# Side-chain requirements of a minibinder against an alphaproteobacterial cyclase domain

A protein surface that mixes aliphatic side chains with many arginines poses two chemical problems at once: a binder has to shield the nonpolar groups from water while leaving the charged ones solvated or paired. The target here, an adenylate and guanylate cyclase catalytic domain-containing protein from Alphaproteobacteria, presented such a surface across its helices, strands and loops.

Target sequence: MREQRRLAAIVSADVAGYSRLMGRDESGTLAALKAIRQDVVDPEIAKQGGRIVKTTGDGLLLEFPSVVNAVRSALEVQTAMAGRTADIAEDRRITFRIGINLGDIIVDGGRHLRGRRQRRRPLTGDRPTWRHLHIEPRA

Starting minibinder, 89 residues: MSEEEEEEEEEEEEEERRRLIREIERLAVELLAAIQGDRRMSEEKRRRLVEQVLRILERMERSRNADGPDELIRLKEELEELFRRFRAQ

The two are predicted to dock like this:
């Protein structure tokens, strides 16, 4: 298996106001989220070469081969969601919060190399600066 | 030039490339965040600016393992100019 190189882009996504939506209509919210995963999210992740690292109730942790893939995926998802929910009242509309994080993480066959081969930091005391980019809903 | 000197020169160029890539990514993320947060901008203009940033990042990815840092320096300069134009509007 070929070693993956350099920074992978990590994306976190969840549903804005999830508890409110579930409290109002649990079965409808779950059905809509299932459909959105099948129709929008999973196709866009696959299109950009991403993978799901972890799932939680309303959230996903994703990994993409590059920041370009991550940004394109996030923008396309938000565009598709805006179109999909245009006729739904704002307070009932499912919208995603999407964040993209970058860092010096080397991915090797699904492993991170931090504790094994990588020196933690240069002797000069430099440290990586993590950046977080929010990709807003389009509506 | 000895083999040791060639290896040192290659390591210096690789370190410079890595530095430039991190700076390009940092500038791109900062600019994208600024573009996404600008409520005055039309959607058409926002899409065009985002696409310009993404094209720079795509060129960076194609140049990631290229010899020497020349293309990466040019890409960084393009991002800096795009940032200046964005701020001047």
């Amino acid at each position: 298996m070929r070693e993956q190189r350099r920074l992978a882009a990590i994306v976190s996504a969840d549903v804005a106001g999830y508890s409110r939506l579930m409290g109002r209509d649990e079965s409808g919210t779950l059905a809509a989220l299932k459909a959105i995963r099948q129709d929008v999210v999973d196709p866009e992740i696959a299109k950009q070469g991403g993978r799901i690292v972890k799932t939680t109730g309303d959230g996903l942790l994703l990994e993409f081969p590059s920041v370009v893939n991550a940004v394109r995926s996030a923008l396309e998802v938000q565009t598709a969601m805006a179109g999909r929910t245009a006729d739904i009242a704002e307070d009932r509309r499912i919208t995603f919060r999407i964040g993209i994080n970058l860092g010096d993480i080397i991915v090797d066959g699904g492993r991170h190399l931090r504790g094994r081969r990588q020196r933690r930091r240069p002797l000069t005391g430099d440290r990586p600066t993590w950046r977080h980019l929010h990709i807003e809903p389009r509506a | 030039m000895s083999e040791e000197e060639e290896e040192e020169e290659e390591e210096e160029e690789e370190e410079e490339r890595r530095r430039l890539i991190r700076e390009i990514e940092r500038l791109a993320v900062e600019l994208l965040a600024a573009i996404q947060g600008d409520r005055r901008m039309s959607e058409e203009k926002r899409r065009r600016l985002v696409e310009q940033v993404l094209r720079i990042l795509e060129r960076m990815e194609r140049s990631r393992n290229a010899d020497g840092p020349d293309e990466l320096i040019r890409l960084k300069e393009e991002l800096e100019e795009l940032f200046r134009r964005f701020r001047a509007q």

All structures and binding effects described here were predicted by computation, not measured. The binder met the target through helices 1 and 2. Mutations were made only in the binder, and each mutant was built on the running best and compared with it.

## The polar edges of helices 1 and 2

The mutation E61T, in helix 2, sent computed binding sharply down. E61 had only grazed target S66, yet the mutant could not be placed on the target with confidence. That slight contact did not explain the loss, although removing a negative charge near an arginine-rich surface may have contributed.

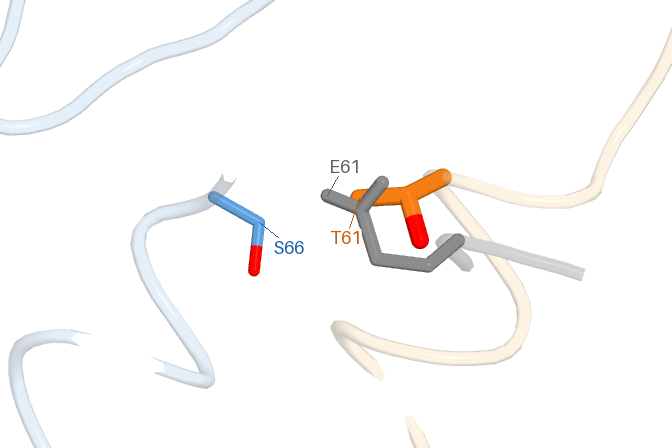
E61T beside target S66, with the old side chain gray, the new one orange and target residues blue, as in all close-ups. Each close-up shows one of several predicted models, with close polar atoms joined by dashes; the text goes by what most predictions agree on, which may be fewer bonds.

With E61I, computed binding also went far down, and no reliable pose emerged. A larger nonpolar group thus did not substitute for the glutamate near target S66. Threonine and isoleucine are both uncharged and β-branched, so lost charge or a less stable helix could account for both results.

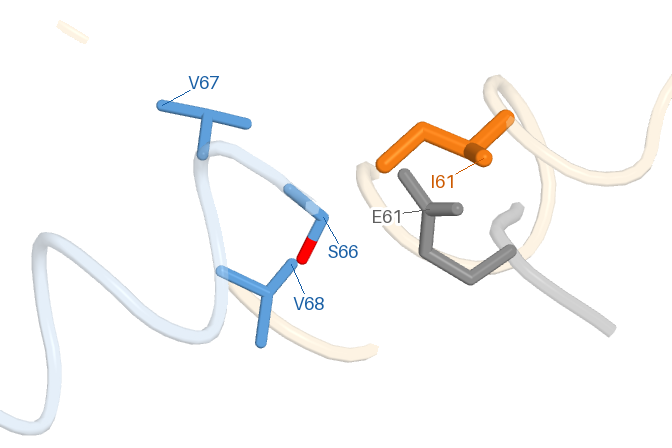
E61I with target S66, V67 and V68.

R26Y, in helix 1, raised computed binding and became the running best. The arginine had lain against target R131, bringing like charges together. In a shifted pose, the tyrosine packed against target L7 and R131 and hydrogen-bonded to the backbone of T129. The gain probably combined relief of repulsion with these new contacts.

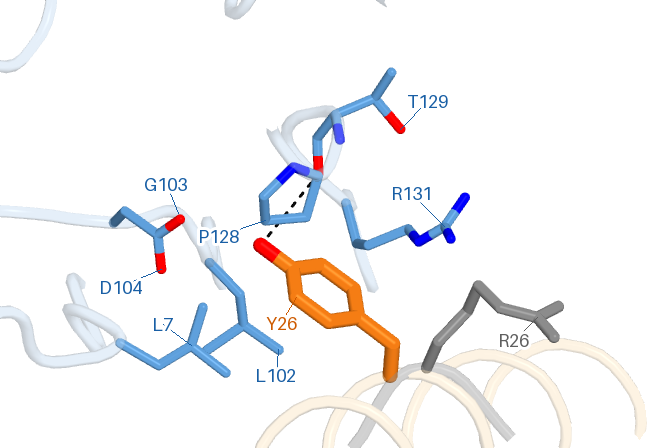
R26Y among target residues including L7, T129 and R131.

Computed binding fell steeply with R47L, in helix 2. R47 had been close to target R138, another pairing of like charges, but the leucine mutant had no dependable pose. Removing an apparent repulsion was not sufficient in this background, and the contacts did not reveal why.

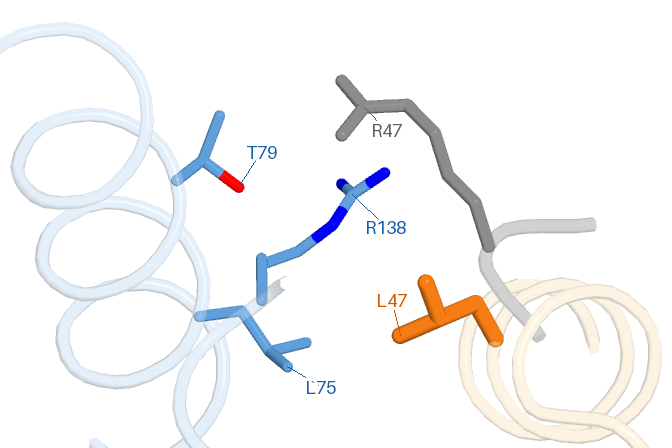
R47L with target L75, T79 and R138.

The triple mutant E25K/Y26R/L57Q lowered computed binding greatly and left the pose uncertain. It reversed the charge of E25, which had rested on target L7 and V67, restored the arginine that had faced target R131, and put a polar amide where L57 had covered target V68. Any of the three could have been responsible.

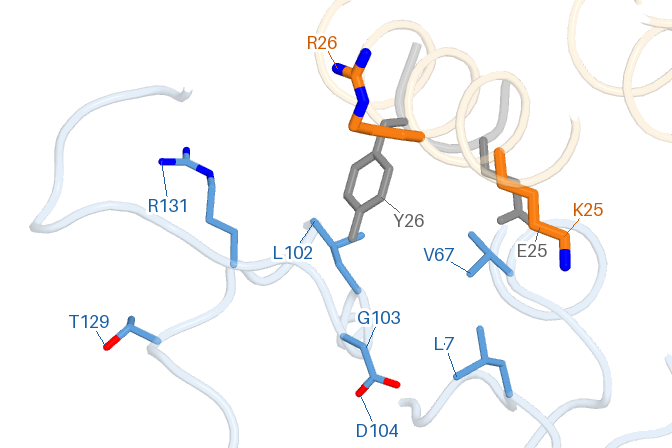
Y26R and E25K near target L7, V67, T129 and R131.

Y26Q brought computed binding down. Glutamine kept no steady contact, whereas tyrosine had engaged target L7, R131 and the T129 backbone. Because both residues are neutral, this suggested that the tyrosine offered more in this pose than the absence of a positive charge.

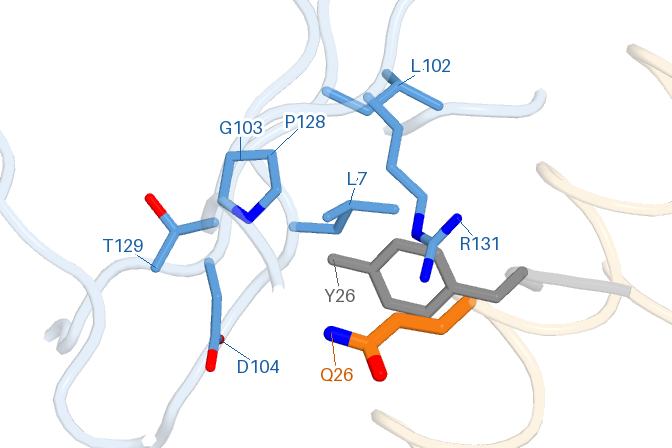
Y26Q among target residues including L7, T129 and R131.

For E11V/R22E/E51D, computed binding went far down. Binder R22 and E51 had formed salt bridges with target D104 and R72, respectively, and E11 had brushed target R2; none of the replacements held a contact. The pose moved, binder Y26 lost target L7 and T129, binder L32 left target V71, and binder R18 approached the like-charged target R5. The broken salt bridges were a plausible cause, though no mutation was isolated.

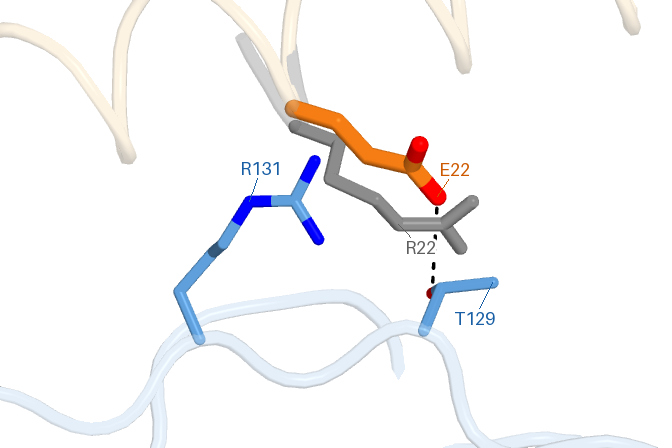
R22E with target T129 and R131, the old binder laid onto the new pose.

## The nonpolar face and its borders

L54R, in helix 2, drove computed binding sharply down. The leucine had packed against target V71 and R72, and no confident placement was found for the mutant. Arginine presumably suited neither neighbor, bringing a charge against the valine and a second positive group beside target R72.

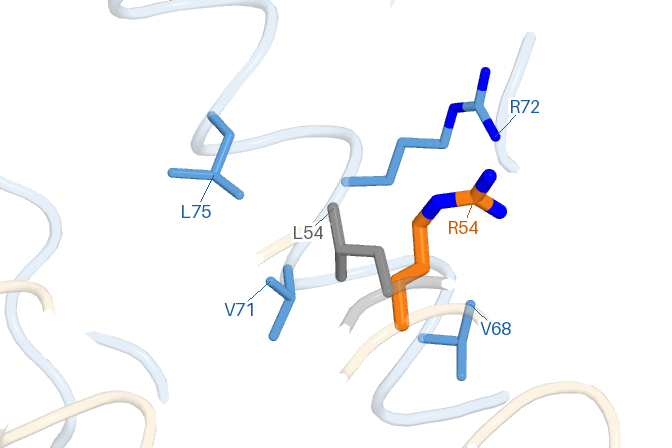
L54R with target V68, V71, R72 and L75.

Computed binding went down with R22Y, in helix 1. The salt bridge to target D104 gave way to packing against target L102, G103 and I105. As the pose shifted, binder E25 and Y26 both lost target L7, and binder L32 lost target L133. The ring's new contacts apparently did not repay those given up.

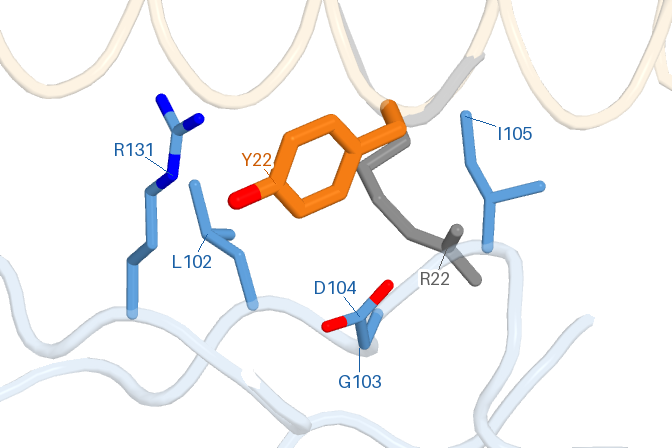
R22Y with target L102, G103, D104 and I105, the old binder laid onto the new pose.

L32V/Q36T/E58F left computed binding about level and was not carried forward. V32 retained the contacts with target V71 and L133, and T36, like the glutamine, only skimmed the surface around target L75 and H134. F58 gave up the salt bridge to target R72 and scarcely reached V68. In the shifted pose, binder Y26 lost target L7 but gained a hydrogen bond to the target L102 backbone, so gains and losses may have cancelled.

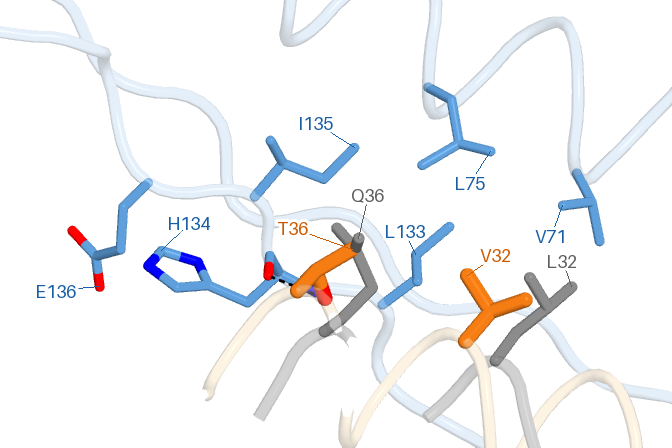
Q36T and L32V with target V71, L75 and L133 through E136.

A large drop in computed binding followed E25D/Y26F/Q36P. The binder moved, D25 lost the glutamate's contacts with target L7 and V67, and F26 kept only a glancing contact with target R131. Phenylalanine lacks tyrosine's hydrogen-bonding hydroxyl, and P36, which held no contact, may have distorted helix 1. These effects could not be separated.

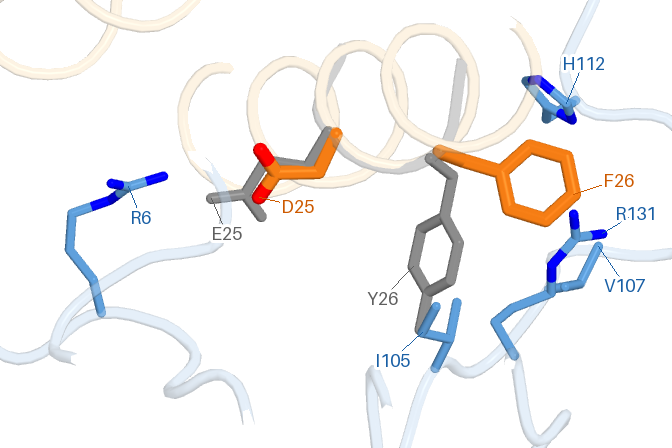
Y26F and E25D with target R6, I105, V107, H112 and R131, the old binder laid onto the new pose.

With E30D, in helix 1, computed binding went up, and the mutant became the running best. E30 had paired with target R131 in the starting design but had no steady partner after R26Y. Aspartate packed against that arginine and restored the salt bridge, probably because the shorter side chain positioned its carboxylate better in this pose.

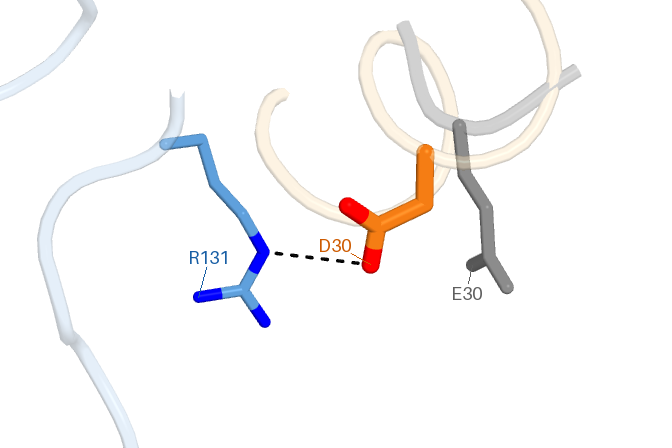
E30D with target R131.

E12I/L32F/R47L moved computed binding up, and all three mutations were carried forward. In a shifted pose, F32 reached target A74, I98 and I100 in place of the leucine's V71 and L133. L47 lay against target L75, Q78 and T79, where the arginine had been near R138. Binder position 12 made no steady contact before or after.

Elsewhere, binder V29 and V50 gained packing against target I100 and L75, respectively, and binder Q36 hydrogen-bonded to target Q78. Binder Y26 lost target T129 and R131, and the salt bridge of binder D30 disappeared. Broader nonpolar packing seemed to outweigh these losses. R47L alone had been very damaging in an earlier design, so its effect appeared to depend on context, and no single mutation could be credited.

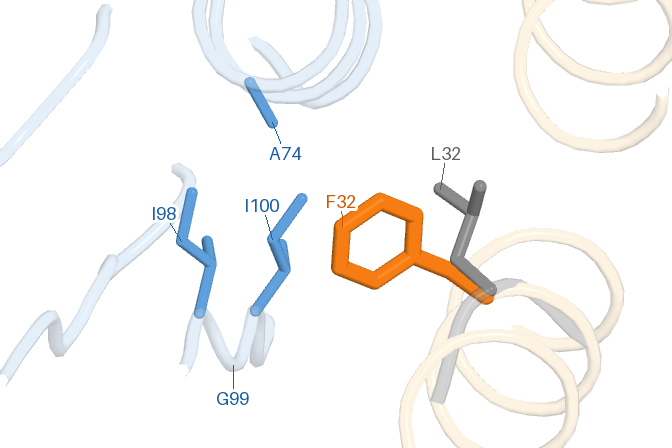
L32F with target A74, I98, G99 and I100, the old binder laid onto the new pose.

L57W, in helix 2, took computed binding far down. The leucine had fitted against target V67, V68 and V71, whereas the tryptophan mutant had no reliable pose. The indole was probably too bulky for this cluster of valines, despite being largely nonpolar.

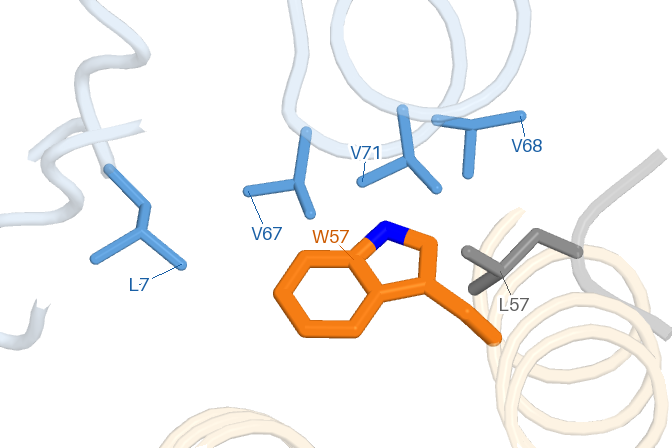
L57W with target L7, V67, V68 and V71.

## The flanks of the interface

Computed binding dropped heavily for E25R/D30E/R64F, and the pose became uncertain. E25 had packed against target V67, D30 had lacked a steady partner, and R64 had lain against the like-charged target R6. Both mutants with a positive residue at binder position 25 fared badly, but each carried other mutations, so the charge reversal remained only a suspect.

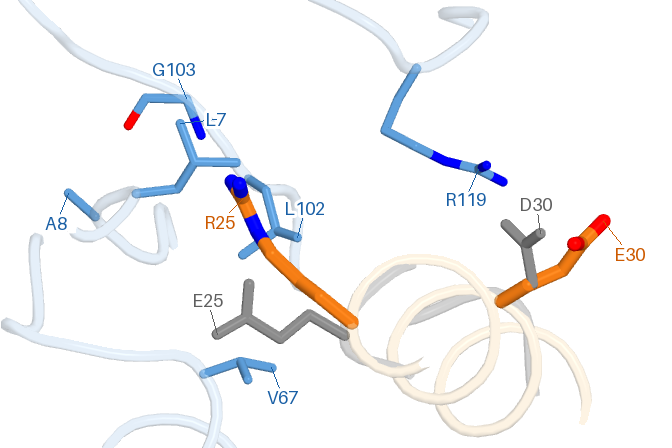
E25R and D30E near target L7, V67, L102 and R119, the mutant laid onto the earlier design's pose.

R22Y, made on the current running best, left computed binding essentially unchanged and was not retained. Arginine and tyrosine both packed against target L7. Binder R22 no longer had a salt bridge with target D104 to lose, which may explain why a previously harmful mutation was now tolerated.

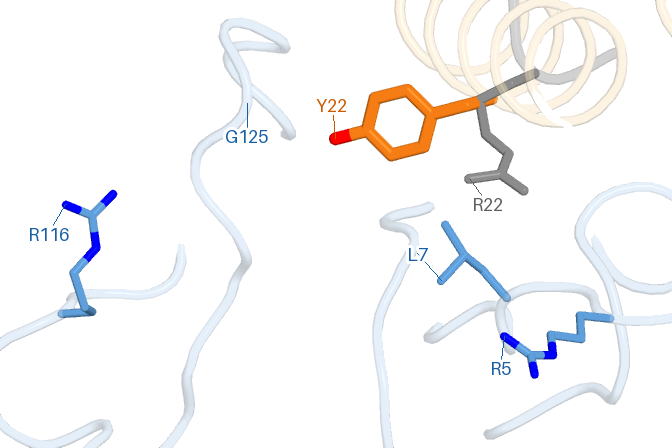
R22Y with target R5, L7, R116 and G125.

R46L, in helix 2, sent computed binding steeply down. Neither side chain touched the target steadily, and the one gain elsewhere was a hydrogen bond from binder Q36 to the backbone of target I98. The contacts did not explain this result.

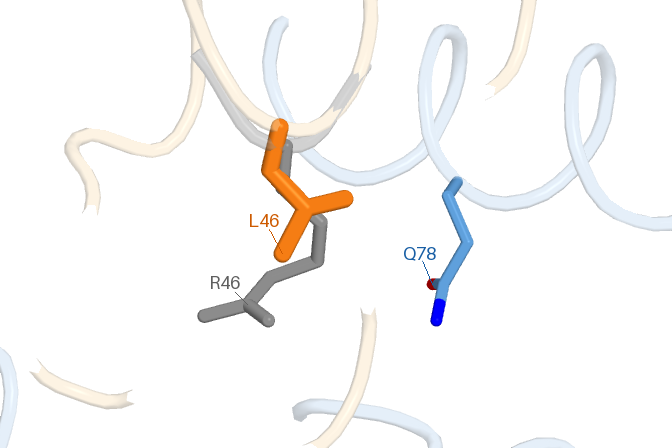
R46L with target Q78.

Computed binding held about steady with Y26T, and the running best stayed as it was. The tyrosine had packed against target L102 and R119; threonine only brushed L102, while binder V29 gained contact with target V67. The ring seemed to matter less in this pose than when Y26Q was tested, although the two replacements also differed chemically.

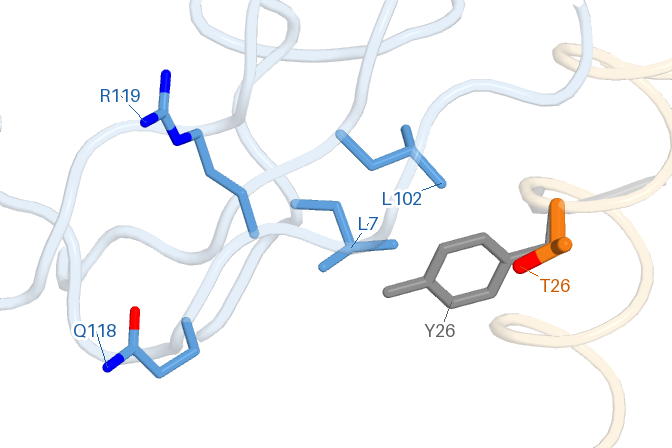
Y26T with target L7, L102, Q118 and R119.

## The interface as a whole

The best design overall carried E12I/R26Y/E30D/L32F/R47L. Its computed binding was far above that of the starting design, and its interface was predicted with confidence.

Final sequence: MSEEEEEEEEEIEEEERRRLIREIEYLAVDLFAAIQGDRRMSEEKRLRLVEQVLRILERMERSRNADGPDELIRLKEELEELFRRFRAQ

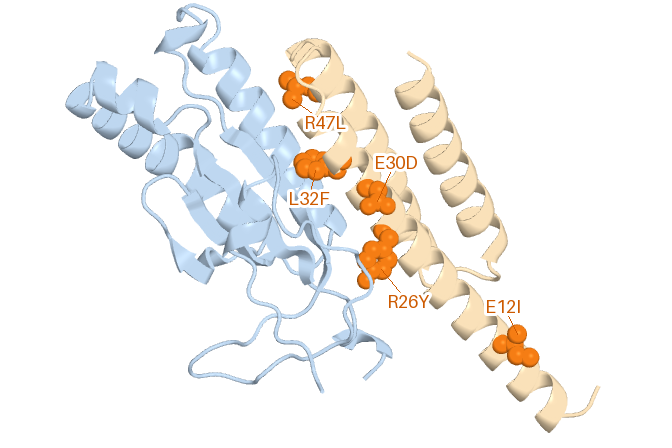
The final complex, with the target pale blue, the binder pale orange and side chains that differ from the start as orange spheres.

The predictions favored a nonpolar face spanning both binder helices. On helix 1, V29 covered target I100 and L102, and the aromatic F32 met target A74, I98 and I100. On helix 2, L47 and V50 gathered around target L75, while L54 and L57 together covered target V67, V68 and V71. Leucine suited binder positions 54 and 57, where charge and extra bulk, respectively, were strongly disfavored. Binder F32 and L47 were supported only as a set with I12.

Around this face, the favored design paired binder E14, E58 and E61 with target R2, R72 and R6, respectively, and binder Q36 with target Q78. Tyrosine at binder position 26 and aspartate at 30 each helped when introduced, but after the pose shifted, threonine served about as well at 26 and the aspartate had no steady partner. The predictions argued against uncharged β-branched residues at binder position 61, against leucine in place of binder R46 and, less certainly, against positive charge at 25 or proline at 36. Because the same mutation could fare differently once the binder had moved, each preference applied most securely to the pose in which it was found.